Scientist: The site is a patch of loops and strands where acidic side chains lie among basic and greasy ones, so a binder has to make up for the water it strips from charged groups. It belongs to the 16S rRNA (guanine(966)-N(2))-methyltransferase RsmD from Bacillales, and the binder is a nanobody.

The target sequence is MRVISGSRKGTSLKSLPGTSTRPTSDKVKESVFNKIGPYFDGGTVVELFGGSGSIAIEALSRGMEQAIVFEKNPKACAIIKANAEKCRMEECLLIEKRDARQAAAVLKSKEVSIDLLFVDPPYATVEYYDVIKDVIAQGVVAENATIICEHDKHIDLPEHYDTYSQISSAIYGSTAITIYKKRG

The starting nanobody is QVQLVESGGGLVQAGGSLRLSCAASGFTSSIPNTHWYRQAPGKEREWVAAIITIPGSTHYADSVKGRFTISRDNAKNTVYLQMNSLKPEDTAVYYCNVREFRLGLKTEQYWGQGTQVTVSS

Colleague: Every structure and binding outcome here comes from computational prediction, not measurement. Numbering runs sequentially along each chain, with no antibody scheme. Each variant is compared with the reference, the best design up to that point.

Scientist: In the nanobody's CDR3, L103 rests against the target's E91, C92, L93 and L94. What does L103M do?

Colleague: It is predicted to weaken binding, so leucine stays. The variant has no reliable placement on the target, which leaves no new contacts to read. Branched leucine may fit this partly greasy patch better than flexible methionine.

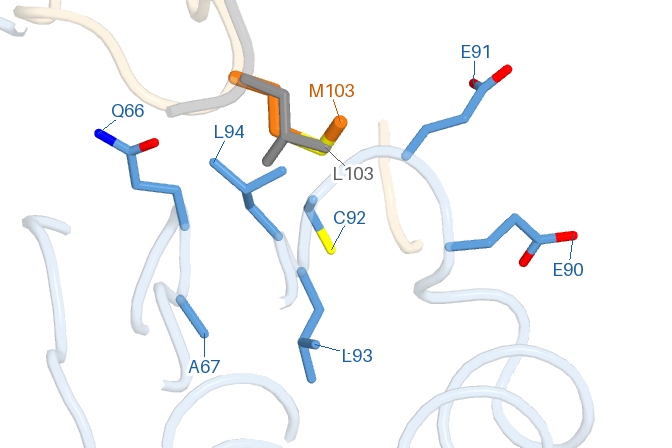
L103M near target residues E91 to L94, with the old side chain gray, the new one orange and the target's residues blue. These views use one predicted model apiece and draw its polar contacts as dashes; the text counts only contacts that most of the models share.

Scientist: L105, also in CDR3, makes a backbone hydrogen bond to the target's Q66 and lies against its K110. How does L105Q fare?

Colleague: Predicted binding is stronger, and this variant becomes the reference. Q105 keeps the bond to Q66 but loses the K110 contact in this model, so the contacts don't explain the gain. A polar amide may simply be more comfortable than leucine near a lysine.

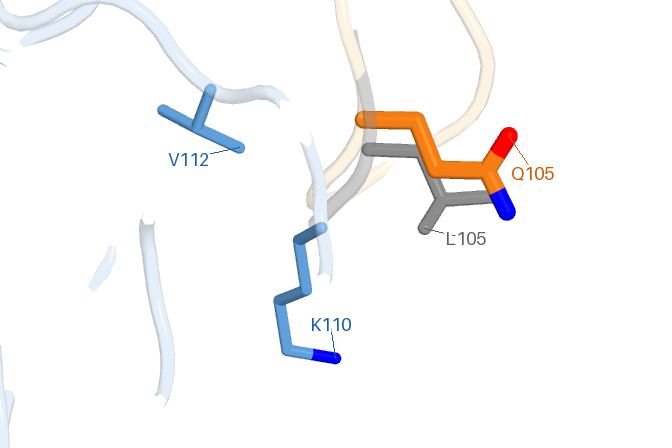
L105Q beside target residues K110 and V112.

Scientist: R99 in CDR3 hydrogen-bonds to the backbone of the target's D41, and both touches and forms a salt bridge with its E65. What about R99K?

Colleague: That substitution is predicted to be harmful, and arginine is kept. K99 still touches E65, but the salt bridge and hydrogen bond are gone. Positive charge alone seems insufficient: arginine's broad guanidinium group can probably serve both partners in a way lysine's single amine cannot.

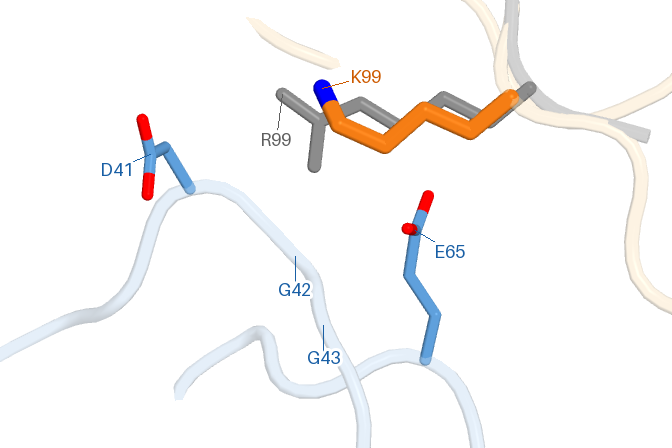
R99K with target residues D41, G42, G43 and E65.

Scientist: Over in CDR2, I54 leans on the target's E91 and C92. What happens with I54S?

Colleague: It is predicted to boost binding and joins L105Q in the reference. S54 only grazes the target's R88, E91 and C92, so no added contact accounts for the gain. Perhaps isoleucine, which branches close to the backbone, sits awkwardly in this loop.

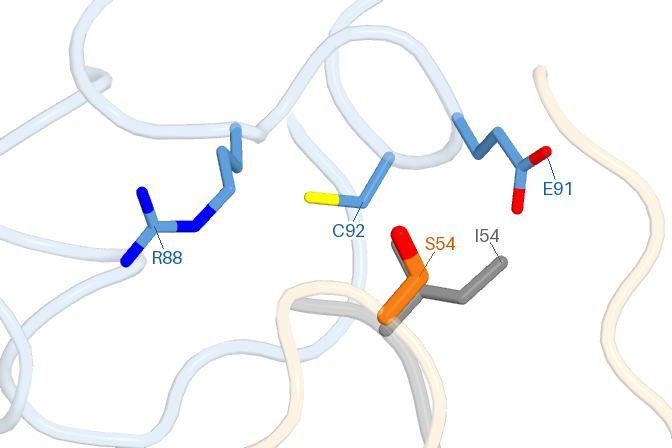
I54S near target residues R88, E91 and C92.

Scientist: K106 in CDR3 lies against the target's E111. Suppose the charge is reversed, with K106E.

Colleague: Predicted binding is far weaker, and the reference is unchanged. No dependable bound arrangement emerges. A likely cause is the loss of a long, positive side chain beside acidic E111, and the new carboxylate could add repulsion.

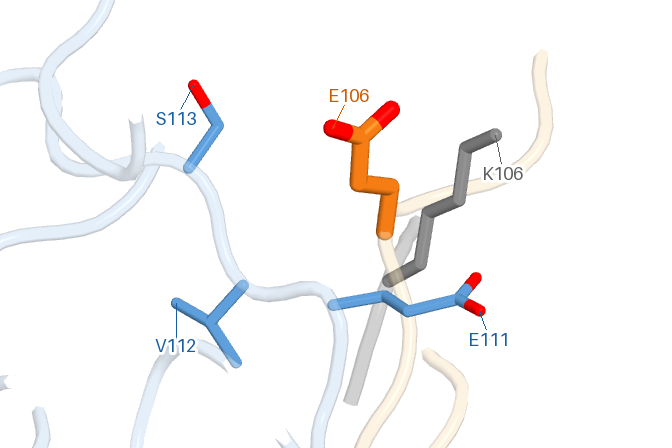
K106E laid onto the earlier design's pose, near target residues E111, V112 and S113.

Scientist: Back to R99, with its hydrogen bond to the target's D41 backbone and its salt bridge to E65. How does R99M compare?

Colleague: It is predicted to be severely damaging and is dropped. The model cannot place this variant with confidence. Methionine is long but has neither a charge nor a side-chain hydrogen-bond donor, so presumably it can replace neither interaction.

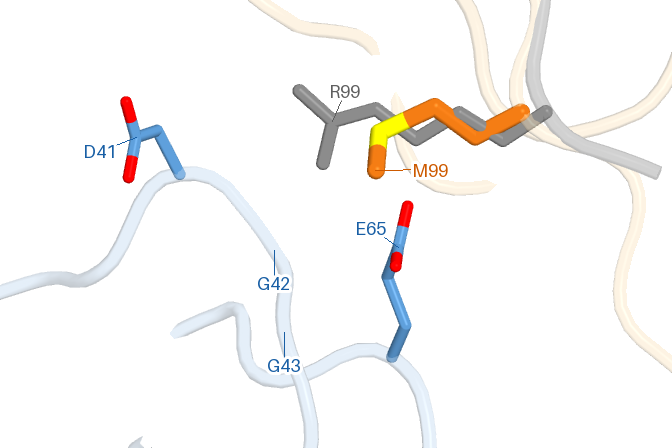
R99M with target residues D41, G42, G43 and E65.

Scientist: And R99E, at that same position between the target's D41 and E65?

Colleague: This is predicted to diminish binding sharply, so R99 remains. Again the complex is too uncertain to inspect. Glutamate would remove arginine's bonds and bring a negative charge toward two acidic residues. That lysine costs less than methionine or glutamate suggests that charge matters here along with geometry.

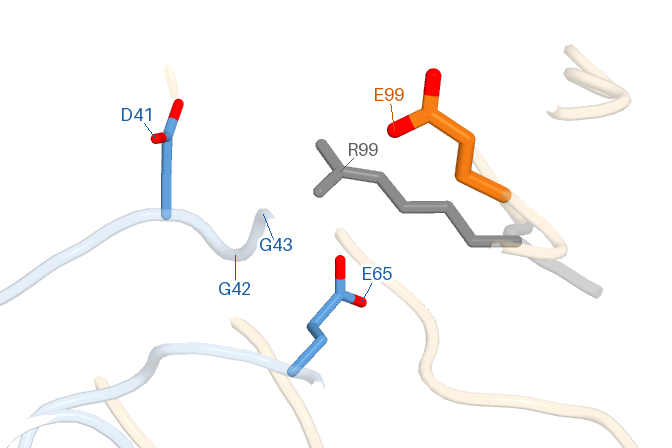
R99E laid onto the earlier design's pose, near target residues D41, G42, G43 and E65.

Scientist: T107 in CDR3 makes only glancing contact with the target's Q66. What comes of T107I?

Colleague: It is predicted to be highly advantageous, and the reference now carries it alongside L105Q and I54S. I107 settles against the target's G43 and Q66. Isoleucine keeps threonine's branching but trades the hydroxyl for more hydrocarbon, which plausibly covers the surface left open by a glycine.

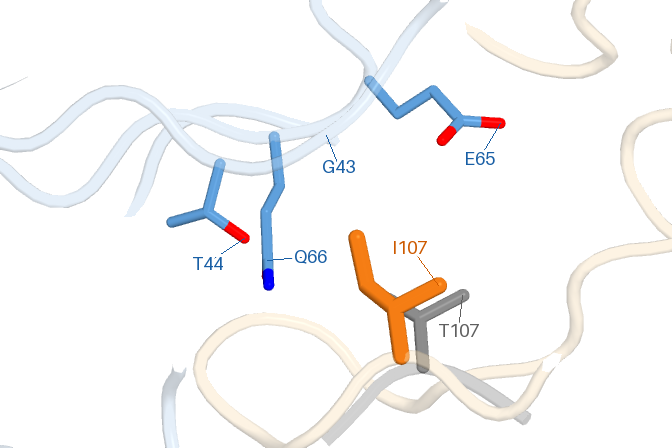
T107I among target residues G43, T44, E65 and Q66.

Scientist: G56 in CDR2 just brushes the target's R8. What is the effect of G56D?

Colleague: Predicted binding is about the same, so glycine stays. D56 finds no lasting partner, and the nanobody's neighbouring P55 loses its backbone hydrogen bond to R8. Placing an acid near an arginine does not guarantee a salt bridge.

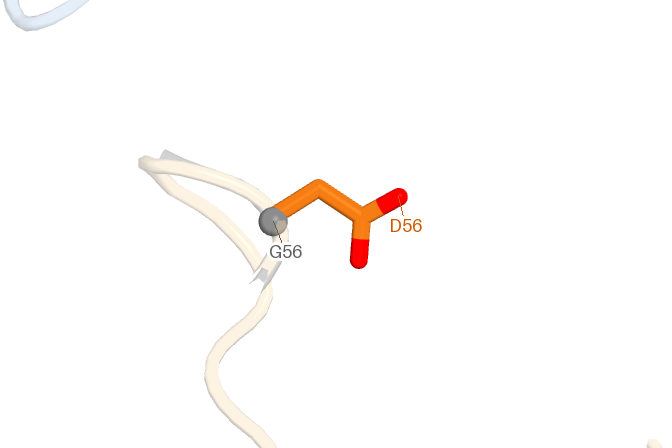
G56D, with no target residue close enough to be drawn.

Scientist: F101 in CDR3 sits against the target's E65 and Q66. What about F101L?

Colleague: The substitution is predicted to weaken binding and is not kept. L101 holds on to Q66 but no longer contacts E65. The flat aromatic ring probably spans both residues, whereas the smaller leucine covers just one.

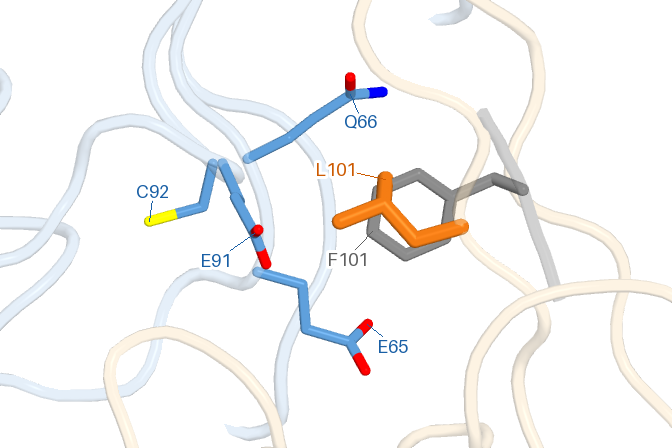
F101L with target residues E65, Q66, E91 and C92.

Scientist: S57 in CDR2 has a faint contact with the target's S7. How does S57A come out?

Colleague: It is predicted to be harmless but no better, leaving the reference as it is. A57 skims S7 much as serine does, and the nanobody's framework residue Y37 gains a contact with the target's D41. The serine hydroxyl appears to contribute little.

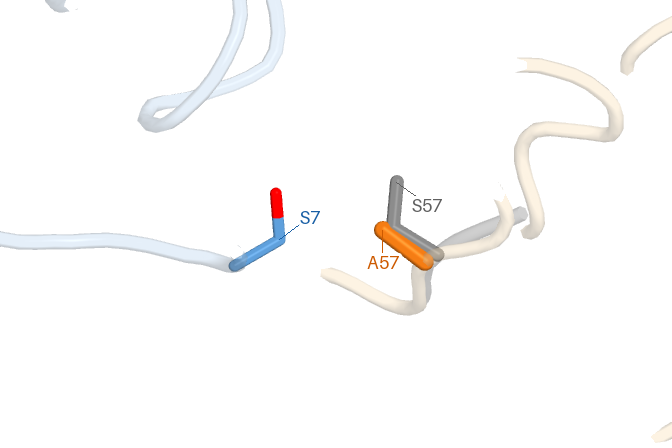
S57A beside target residue S7.

Scientist: I107 now rests on the target's G43 and Q66. What if it becomes its isomer, with I107L?

Colleague: Predicted binding is weaker, so isoleucine is retained. L107 contacts G43 but loses Q66. The two are equally large and similarly greasy, so shape is the likely difference: isoleucine's branch, nearer the backbone, seems to help it meet both.

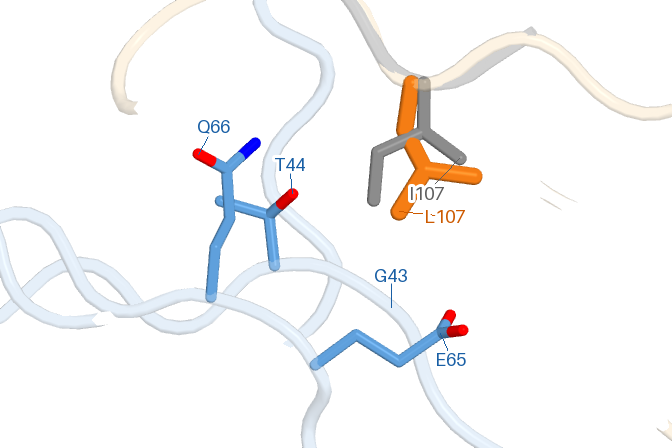
I107L among target residues G43, T44, E65 and Q66.

Scientist: P55 in CDR2 makes a backbone hydrogen bond to the target's R8 and nestles against R8 and M89. What does P55D do?

Colleague: It is predicted to be damaging, and proline stays. D55 forms a salt bridge with R8, but the backbone bond and the close fit against both residues disappear. An exposed ion pair probably repays too little for those losses, and proline may also hold the loop in shape.

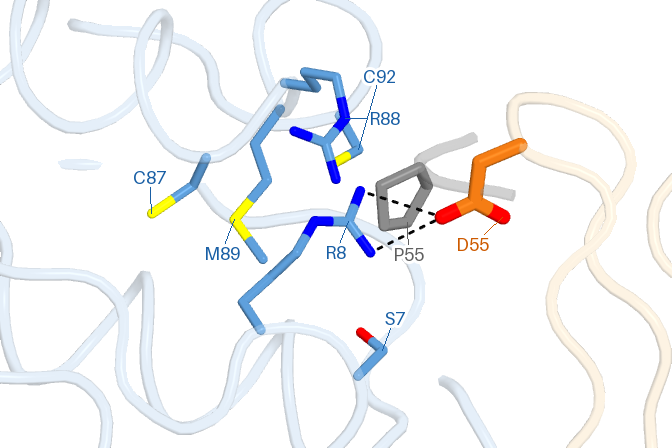
P55D near target residues S7, R8, R88 and M89.

Scientist: S54 lightly touches the target's E65, R88, E91 and C92 in the current reference. How does S54Y fare?

Colleague: It is predicted to be tolerated, with no real change, and serine is kept. Y54 lies against E91 and C92, as the original isoleucine does. Contact there seems to earn little, and since tyrosine fits, size alone is unlikely to explain isoleucine's poorer showing.

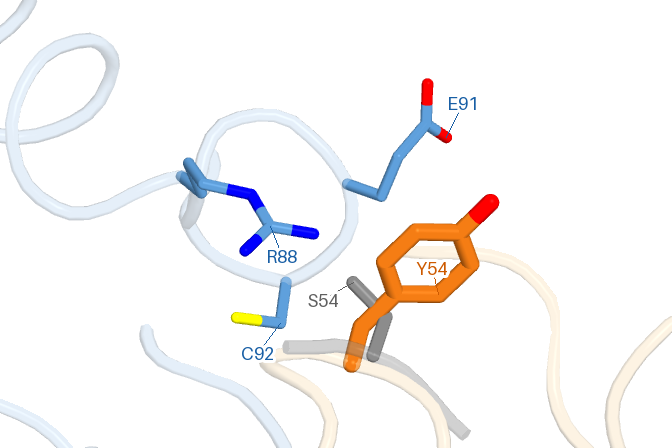
S54Y near target residues R88, E91 and C92.

Scientist: I31 in CDR1 has no persistent contact with the target. What about I31T?

Colleague: Predicted binding is essentially unchanged, and the substitution is not carried forward. T31 also stays clear of the target, although the nanobody's P55 picks up a contact with the target's C92. Position 31 probably lies outside the working interface.

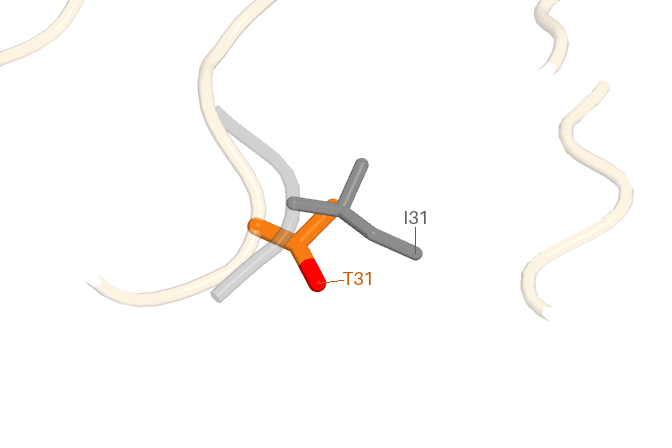
I31T, with no target residue close enough to be drawn.

Scientist: In this reference, K106 shares a backbone-to-backbone hydrogen bond with the target's K110 and lies against its E111. What happens with K106Q?

Colleague: It is predicted to be very harmful, so lysine remains. This variant yields no trustworthy bound structure. Glutamine is neutral, so repulsion cannot be the whole explanation for the glutamate result. Both point to a need for lysine's charge or reach, even though no salt bridge is modelled there.

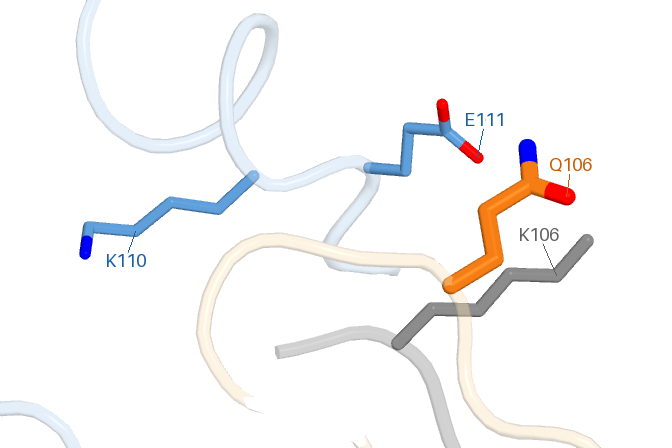
K106Q laid onto the earlier design's pose, near target residues K110 and E111.

Scientist: Which design is best overall?

Colleague: The one carrying I54S, L105Q and T107I. Its predicted binding is far stronger than the starting nanobody's, with T107I the largest step. Its interface is modelled with confidence, and here Q105 does touch the target's K110.

Its sequence is QVQLVESGGGLVQAGGSLRLSCAASGFTSSIPNTHWYRQAPGKEREWVAAIITSPGSTHYADSVKGRFTISRDNAKNTVYLQMNSLKPEDTAVYYCNVREFRLGQKIEQYWGQGTQVTVSS

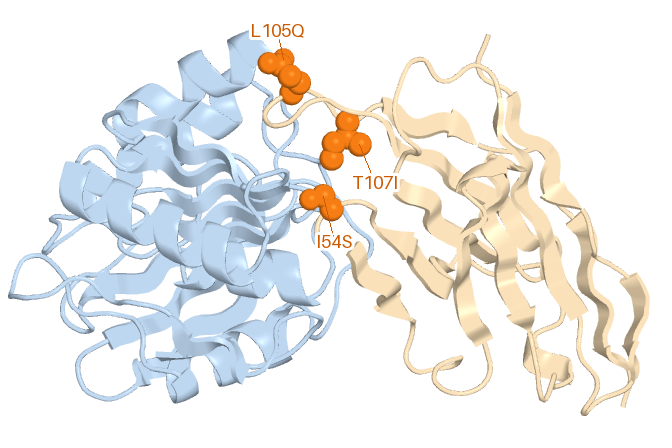
The whole final complex, with the target pale blue, the nanobody pale orange and the side chains that differ from the start as orange spheres.

Scientist: So what does this target want from a binder?

Colleague: The predictions favor a CDR3 that matches both charge and shape. That means arginine at 99 to link the target's D41 backbone and E65, and lysine at 106 beside its E111. Around them, they favor phenylalanine at 101 over E65 and Q66, leucine at 103 against E91 to L94, and isoleucine at 107 across G43 and Q66. Glutamine is preferred to leucine at 105, where the backbone, like that of G104, bonds to the target's Q66.

In CDR2, they favor proline at 55 against the target's R8 and M89, and serine or tyrosine at 54. Positions 31, 56 and 57 accept the substitutions tried without benefit. The nanobody's N33 and H35 hydrogen-bond to the target's E65, and its Y37 and W47 meet D41, though none of these is varied.

The things to avoid are removing or reversing the positive charge at 99 or 106, giving up proline's fit for an ion pair, and assuming that similar side chains are interchangeable. Lysine at 99, leucine at 101 or 107, and methionine at 103 are each predicted to weaken binding.